Side-chain replacements in a nanobody against a Nakamurella nucleotide pyrophosphohydrolase

The target is a nucleotide pyrophosphohydrolase from Nakamurella: MITPHTSGPGPQIDAFTGRLRAWPVSSWRHGDRAARTRRALQELADLAAPQPGEHPVPDLGAHVLADQLVVLVRAARDAGVEEDRLAGLLDALAGDLGLRR

The starting nanobody, numbered sequentially along its chain, is: QVQLQESGGGLVQPGGSLRLSCAASGFTGNFIFSSWVRQAPGEGREWVSTISWDGSTKYYADSVEGRFTIARDNVKNTLYLLMDSLKSDDTAVYYCARFGYDSETAPFAYWGQGTQVTVSS

Here is the predicted structure of the unmutated complex.
């Protein structure tokens, strides 16, 4: 296939965030899932920002973690981060959360 | 330059009520969530409540659910926290925060300077 598709992790993000948006708050309390997700959010923010490490992602409650993820993936894509890099980060996060790829 | 300014804090008796406001200026980007976070003396920051940009989704920490109401006024670009049935445990500095994406500024969160709420008998 030579014609490029819609590039980026849009379909992967939609599937992944849909699973996370369906989680009750008790699922976020399990183990260190929220903490692991916030570390991934911070990694995305650092990739998207011109000055990494100076843009801390706040804790706004577990209910919005999936939406924060969507926002930060979009920002990283706009900043030029490669799609394979983003997909790899999401795959790593899925593994950290105990989810199948 | 984005600026967030809280107001409406003060001293109140247990069982009393307060309304906090957070006015935003200088913001030209998009934000997805607006939130209240509080910090009691000698403690870390504690998330209180979050509202989506269109006001359709609201979340509360267990410690305040049923007593606090988050709201926004898109015309005034102002975030509110209506606090009822206040307890001594609610004593803290209350900060508003806004999370979103703006390709011009790249910071994903903005914070106000805080407003003190003191609940004492």

All structures and binding effects described here are computed predictions, not laboratory measurements.

Problem. The starting nanobody is the template, the best design so far. How does it respond to Ser35Thr in CDR1 with Phe99Met, Pro107Asn and Ala109Tyr in CDR3?

Solution. The variant ranks lower and has no reliable pose. In the template, Phe99 lies against target Pro58, Leu60, Gln68, Val71 and Leu72, while Ala109 also meets target Pro58. Methionine may cover this patch less well, or tyrosine may crowd it, but the four replacements cannot be judged separately.

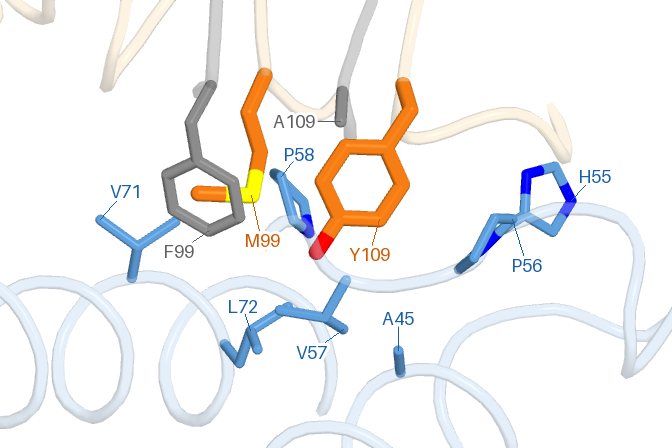
Phe99Met and Ala109Tyr near target Pro58, Val71 and Leu72, with old side chains gray, new ones orange and target residues blue. The close-ups each come from a single predicted structure, whose polar contacts are dashed; the description keeps to bonds found in a majority of the models.

Problem. What follows from Tyr59Val in CDR2 with Phe99Leu, Tyr101Phe and Pro107Gln in CDR3?

Solution. Predicted binding is far weaker, and the binder's placement is uncertain. Two aromatic contact residues shrink, and Tyr101 loses the hydroxyl that probably makes its hydrogen bond to target Asp78. Pro107, which touches target His55, also gives up its rigid ring. Any of these could contribute.

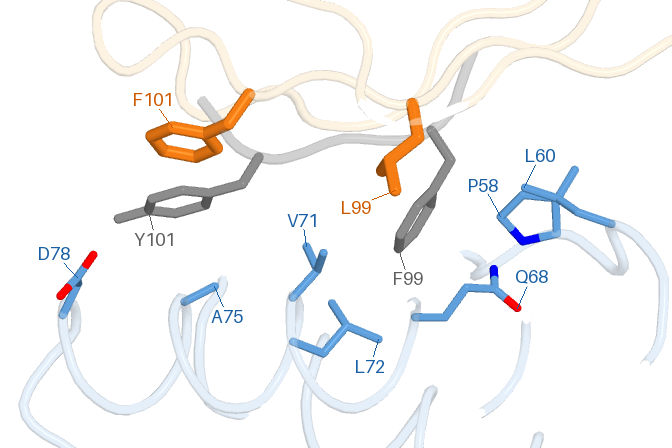
Phe99Leu and Tyr101Phe laid onto the template's pose, near target Leu60, Val71 and Asp78.

Problem. How do Tyr59His, Phe99Asn, Tyr101Phe and Pro107His fare at the same binder positions?

Solution. They underperform badly in silico, with no dependable pose. Small, polar asparagine seems a poor match for the mostly hydrophobic patch under Phe99, although its effect is not isolated.

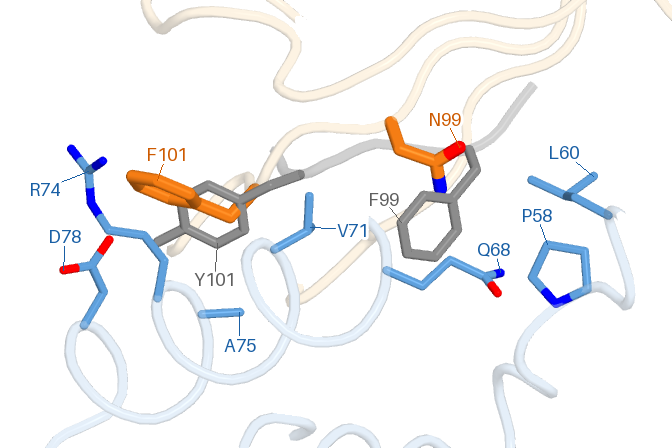
Tyr101Phe and Phe99Asn with target Leu60, Val71, Arg74 and Asp78.

Problem. What does Tyr59Met do alone in the binder's CDR2?

Solution. It ranks far lower. Tyr59 rests against target His63 and Val64, whereas the methionine variant cannot be placed with confidence. A flexible chain apparently makes a poor substitute for the flat ring here.

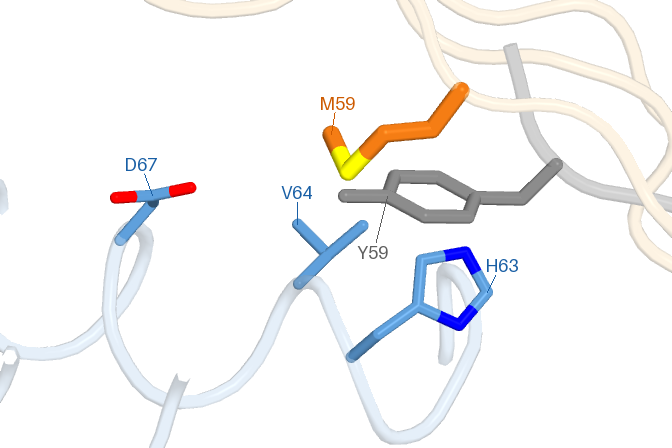
Tyr59Met beside target His63, Val64 and Asp67.

Problem. Also in CDR2, what is the effect of Thr50Phe?

Solution. The variant is predicted to bind far more weakly and finds no convincing pose. Thr50 forms a hydrogen bond to the backbone of target Leu60. Phenylalanine has no hydroxyl to offer, and its ring may not fit so near the target's main chain.

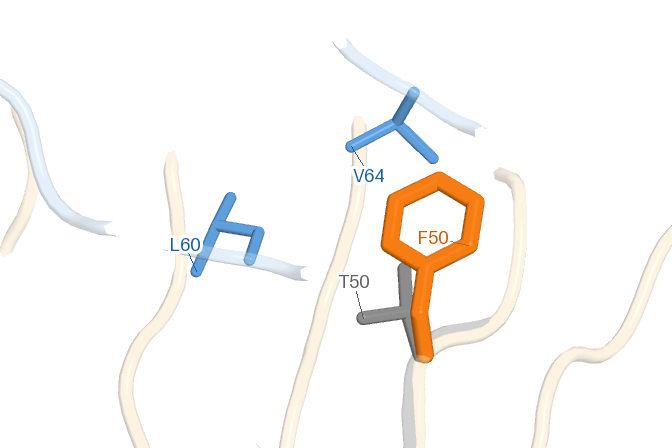
Thr50Phe laid onto the template's pose, beside target Leu60 and Val64.

Problem. Suppose Phe33Trp in CDR1 joins Phe99Arg, Gly100Asp and Ala109Lys in CDR3. What happens?

Solution. This combination ranks far lower, its pose unresolved. Phe33, which touches target Val64 and Asp67, grows larger, and three charges appear where the template faces target Pro58, Leu60 and Val71. Burying charges against those nonpolar residues is a plausible cost.

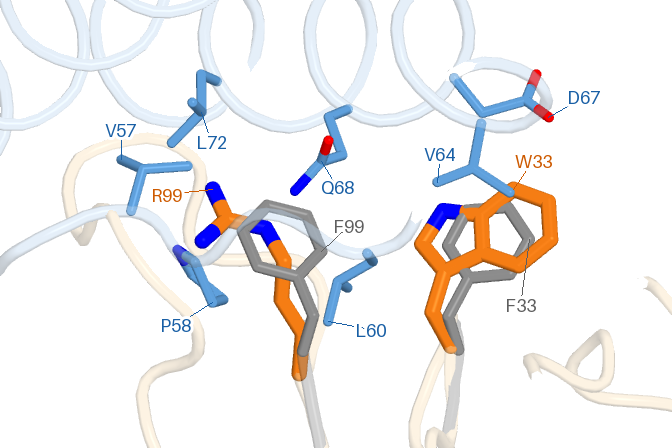
Phe99Arg and Phe33Trp laid onto the template's pose, near target Pro58, Leu60, Val64 and Asp67.

Problem. Where does a binder carrying Gly29Ser, Phe99Leu, Gly100Asn and Tyr101Ser rank?

Solution. It falls far below the template and lacks a trustworthy pose. Gly29 has no lasting contact and Gly100 only grazes target Val71, but Tyr101 lies against target Ala75 and Asp78. Losing its ring along with that of Phe99 may matter, as may restricting the loops by replacing glycines.

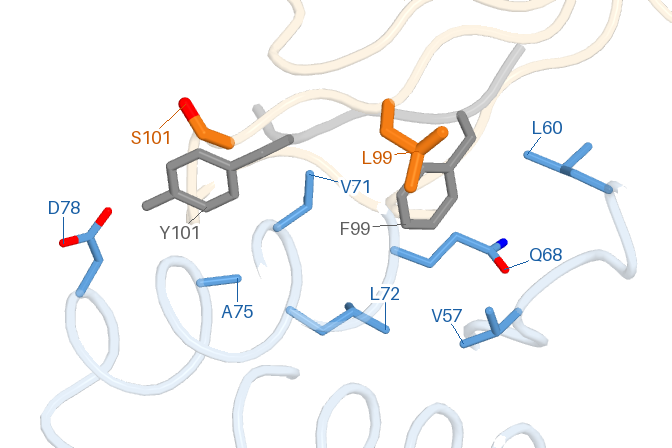
Phe99Leu and Tyr101Ser with target Leu60, Val71, Ala75 and Asp78.

Problem. How does the single CDR3 replacement Phe108Glu perform?

Solution. It greatly underperforms in silico, leaving the placement in doubt. Phe108 sits among target Ala45, Ala48, Leu72 and Ala75. Their side chains cannot replace the water around a carboxylate, which probably explains the loss.

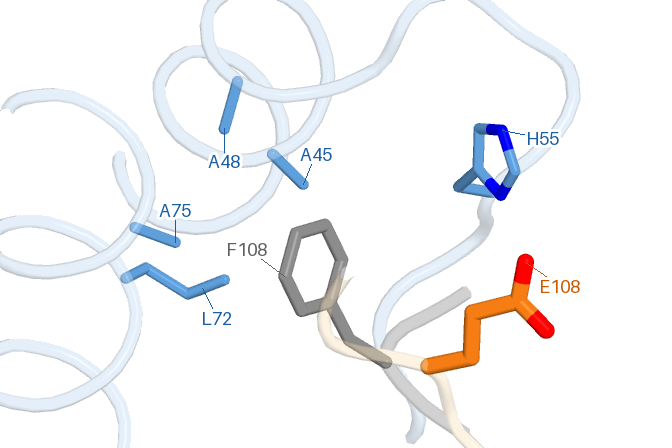
Phe108Glu laid onto the template's pose, among target Ala45, Ala48, His55, Leu72 and Ala75.

Problem. What about Phe108Asp at the same binder position?

Solution. Predicted binding is again far weaker, with no credible pose. Aspartate carries the same charge on a shorter chain, suggesting that this nonpolar patch disfavors an acid of either length.

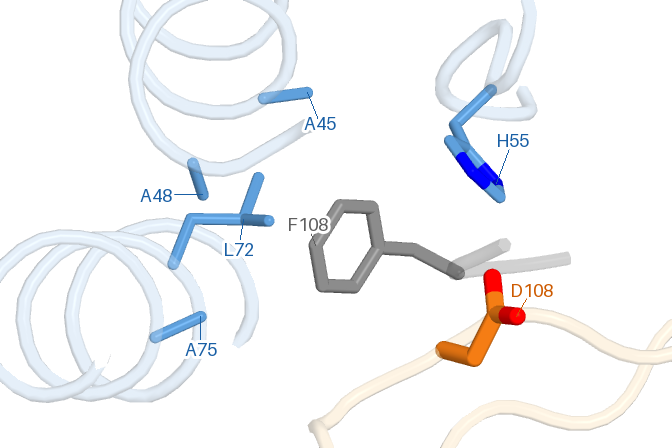
Phe108Asp among target Ala45, Ala48, His55, Leu72 and Ala75.

Problem. What does Ser35Glu do at the end of CDR1?

Solution. The variant ranks far lower. Ser35 only brushes target Leu60, so little direct contact is at stake. Glutamate may instead push a charge into a sheltered space beside that leucine, though no reliable pose is available to confirm it.

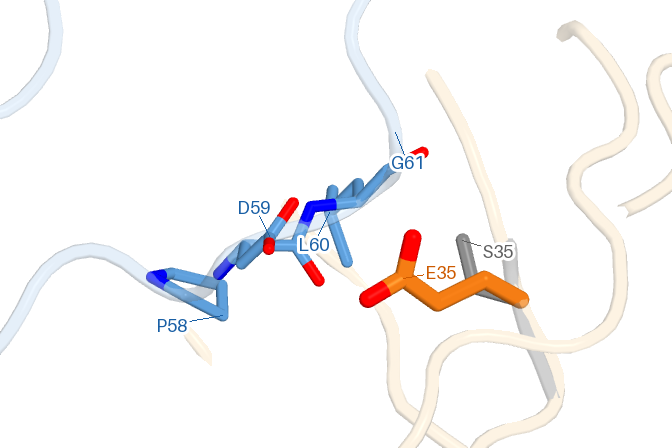
Ser35Glu laid onto the template's pose, beside target Pro58, Asp59, Leu60 and Gly61.

Problem. CDR3 receives Phe99Val, Tyr101Pro, Glu104Leu and Ala109Pro. What is the result?

Solution. Binding is expected to be far weaker, and the pose is uncertain. Glu104 has no persistent target contact, but both replaced aromatic residues do. Besides removing their rings, the variant adds two prolines that could reshape the loop.

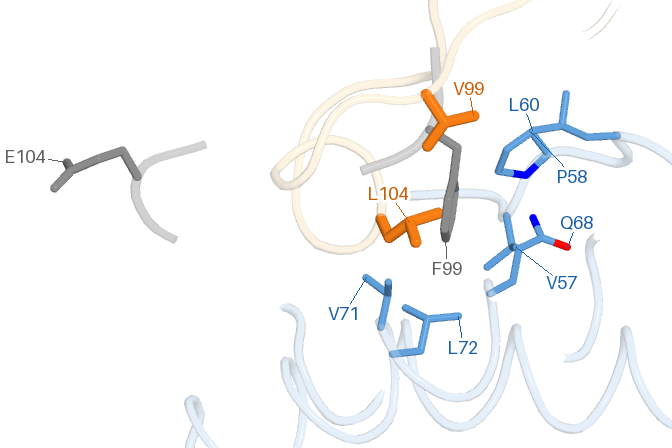
Phe99Val and Glu104Leu with target Pro58, Leu60, Val71 and Leu72.

Problem. How does Lys58Thr in the binder's CDR2 compare with the template?

Solution. It ranks about the same and is not kept, so the template is still the starting nanobody. Neither lysine nor threonine steadily touches the target, which fits the neutral result. Binder Phe108 gains a contact with target His55 without evident benefit.

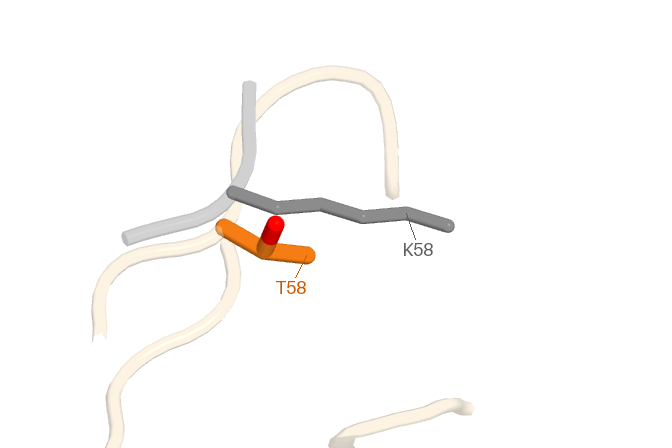
Lys58Thr, with no target residue close enough to be drawn.

Problem. Back at binder position 50, what does Thr50Met do?

Solution. It ranks far lower and cannot be positioned reliably. Methionine is more flexible than phenylalanine, yet both are larger than threonine and lack its hydroxyl. Crowding, loss of the hydrogen bond to target Leu60, or both could explain the two results.

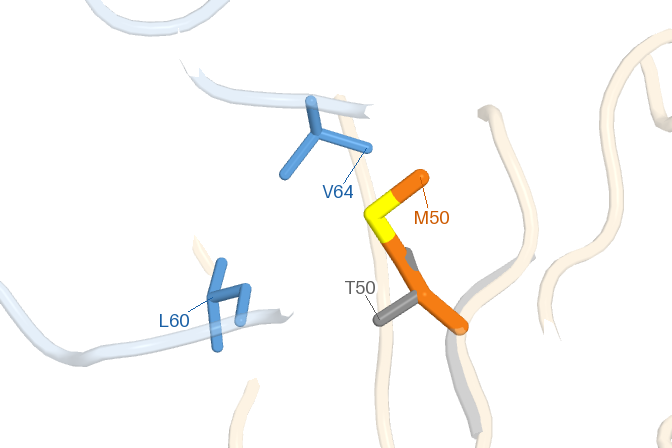
Thr50Met laid onto the template's pose, beside target Leu60 and Val64.

Problem. Ile32Tyr, Ser35Trp, Tyr59Gln and Phe108Ile span all three CDRs. How do they fare together?

Solution. The variant underperforms in silico and has no dependable pose. CDR1 gains bulk near target Val71 and Leu60, while the other loops each lose a contacting ring. The drop is milder than for Tyr59Met or Ser35Glu alone, a difference the contacts do not explain.

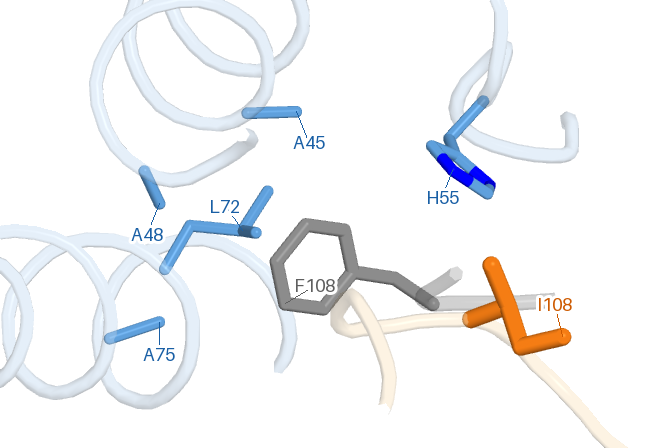
Phe108Ile among target Ala45, Ala48, His55, Leu72 and Ala75.

Problem. What is the effect of Ser52Arg in CDR2?

Solution. The variant is predicted to bind more tightly and becomes the template. Serine makes no lasting contact, whereas the long arginine reaches target Asp67 and forms a salt bridge. That gain appears to outweigh both the nearby positive charge of target Arg21 and a lost contact between binder Phe108 and target Ala48.

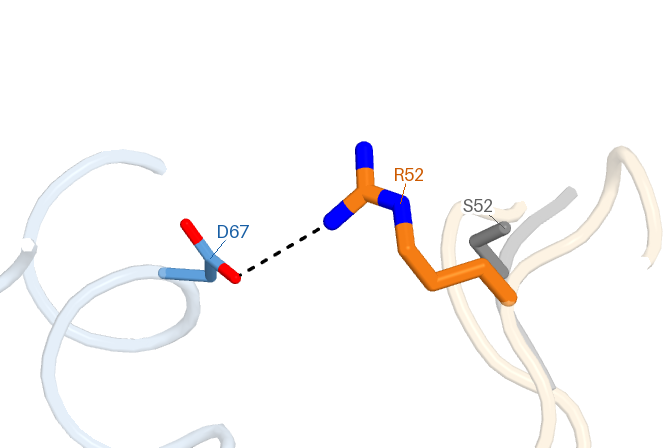
Ser52Arg beside target Asp67.

Problem. With Arg52 in the binder, what does Phe33Val do in CDR1?

Solution. It ranks higher and is carried forward. Phenylalanine touches target Val64 and Asp67, while valine keeps only Val64, so the contacts alone do not explain the gain. Removing the ring might leave more room for the neighboring salt bridge.

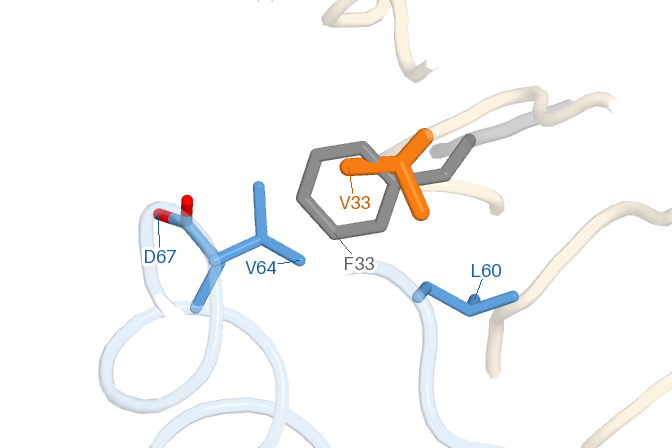
Phe33Val near target Leu60, Val64 and Asp67.

Problem. How does this template respond to Ile32Val and Val33Leu in CDR1 with Tyr101Leu and Ser103Pro in CDR3?

Solution. The variant outperforms it in silico, and all four replacements are kept. Leu33 reaches target Leu60 and Asp67 as well as Val64. Leu101 gives up the hydrogen bond and packing with target Asp78, retains Arg74 and Ala75, and adds Val71. Val32 keeps target Val71 but drops the contact that Ile32 makes with Asp67 in this template, and position 103 still has no steady contact. Better hydrophobic packing is a reasonable inference, but no single replacement can take the credit.

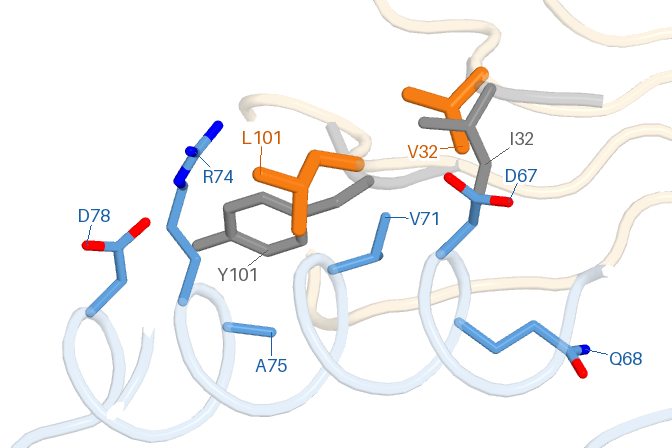
Tyr101Leu and Ile32Val with target Asp67, Val71, Arg74, Ala75 and Asp78.

The best design overall carries Ile32Val, Phe33Leu, Ser52Arg, Tyr101Leu and Ser103Pro. It ranks far higher than the start, and its interface is predicted with moderate confidence.

Its sequence is: QVQLQESGGGLVQPGGSLRLSCAASGFTGNFVLSSWVRQAPGEGREWVSTIRWDGSTKYYADSVEGRFTIARDNVKNTLYLLMDSLKSDDTAVYYCARFGLDPETAPFAYWGQGTQVTVSS

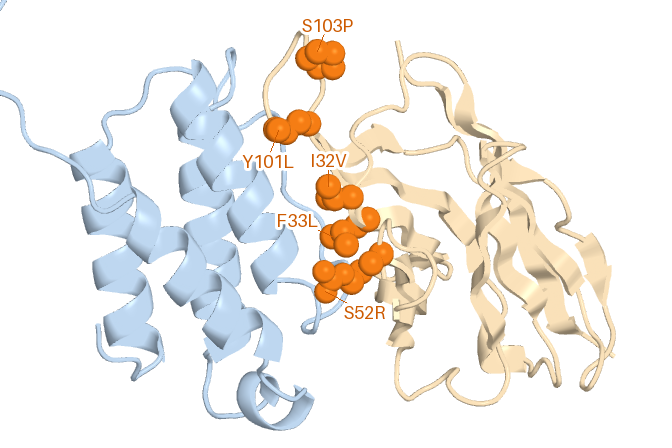
The final complex, with the target pale blue, the binder pale orange and side chains that differ from the start as orange spheres.

Against this target, the predictions favor a binder that covers the loop around Pro58 and Leu60 and the helix face bearing Val71. Binder Phe99 spans both, although it is never replaced alone. Ala109 and Trp111 meet target Pro58, while Trp47 and the small, polar Thr50 form hydrogen bonds to the backbone of target Leu60. An aromatic Tyr59 suits target His63 and Val64. Binder Arg52 pairs with target Asp67, and the final model adds a salt bridge from binder Asp62 to target Arg29.

With Arg52 present, the predictions prefer an aliphatic side chain at binder position 33 and accommodate valine at 32 and leucine at 101. They argue against bulky nonpolar residues at 50, giving up the ring at 59, and acids at 35 or 108.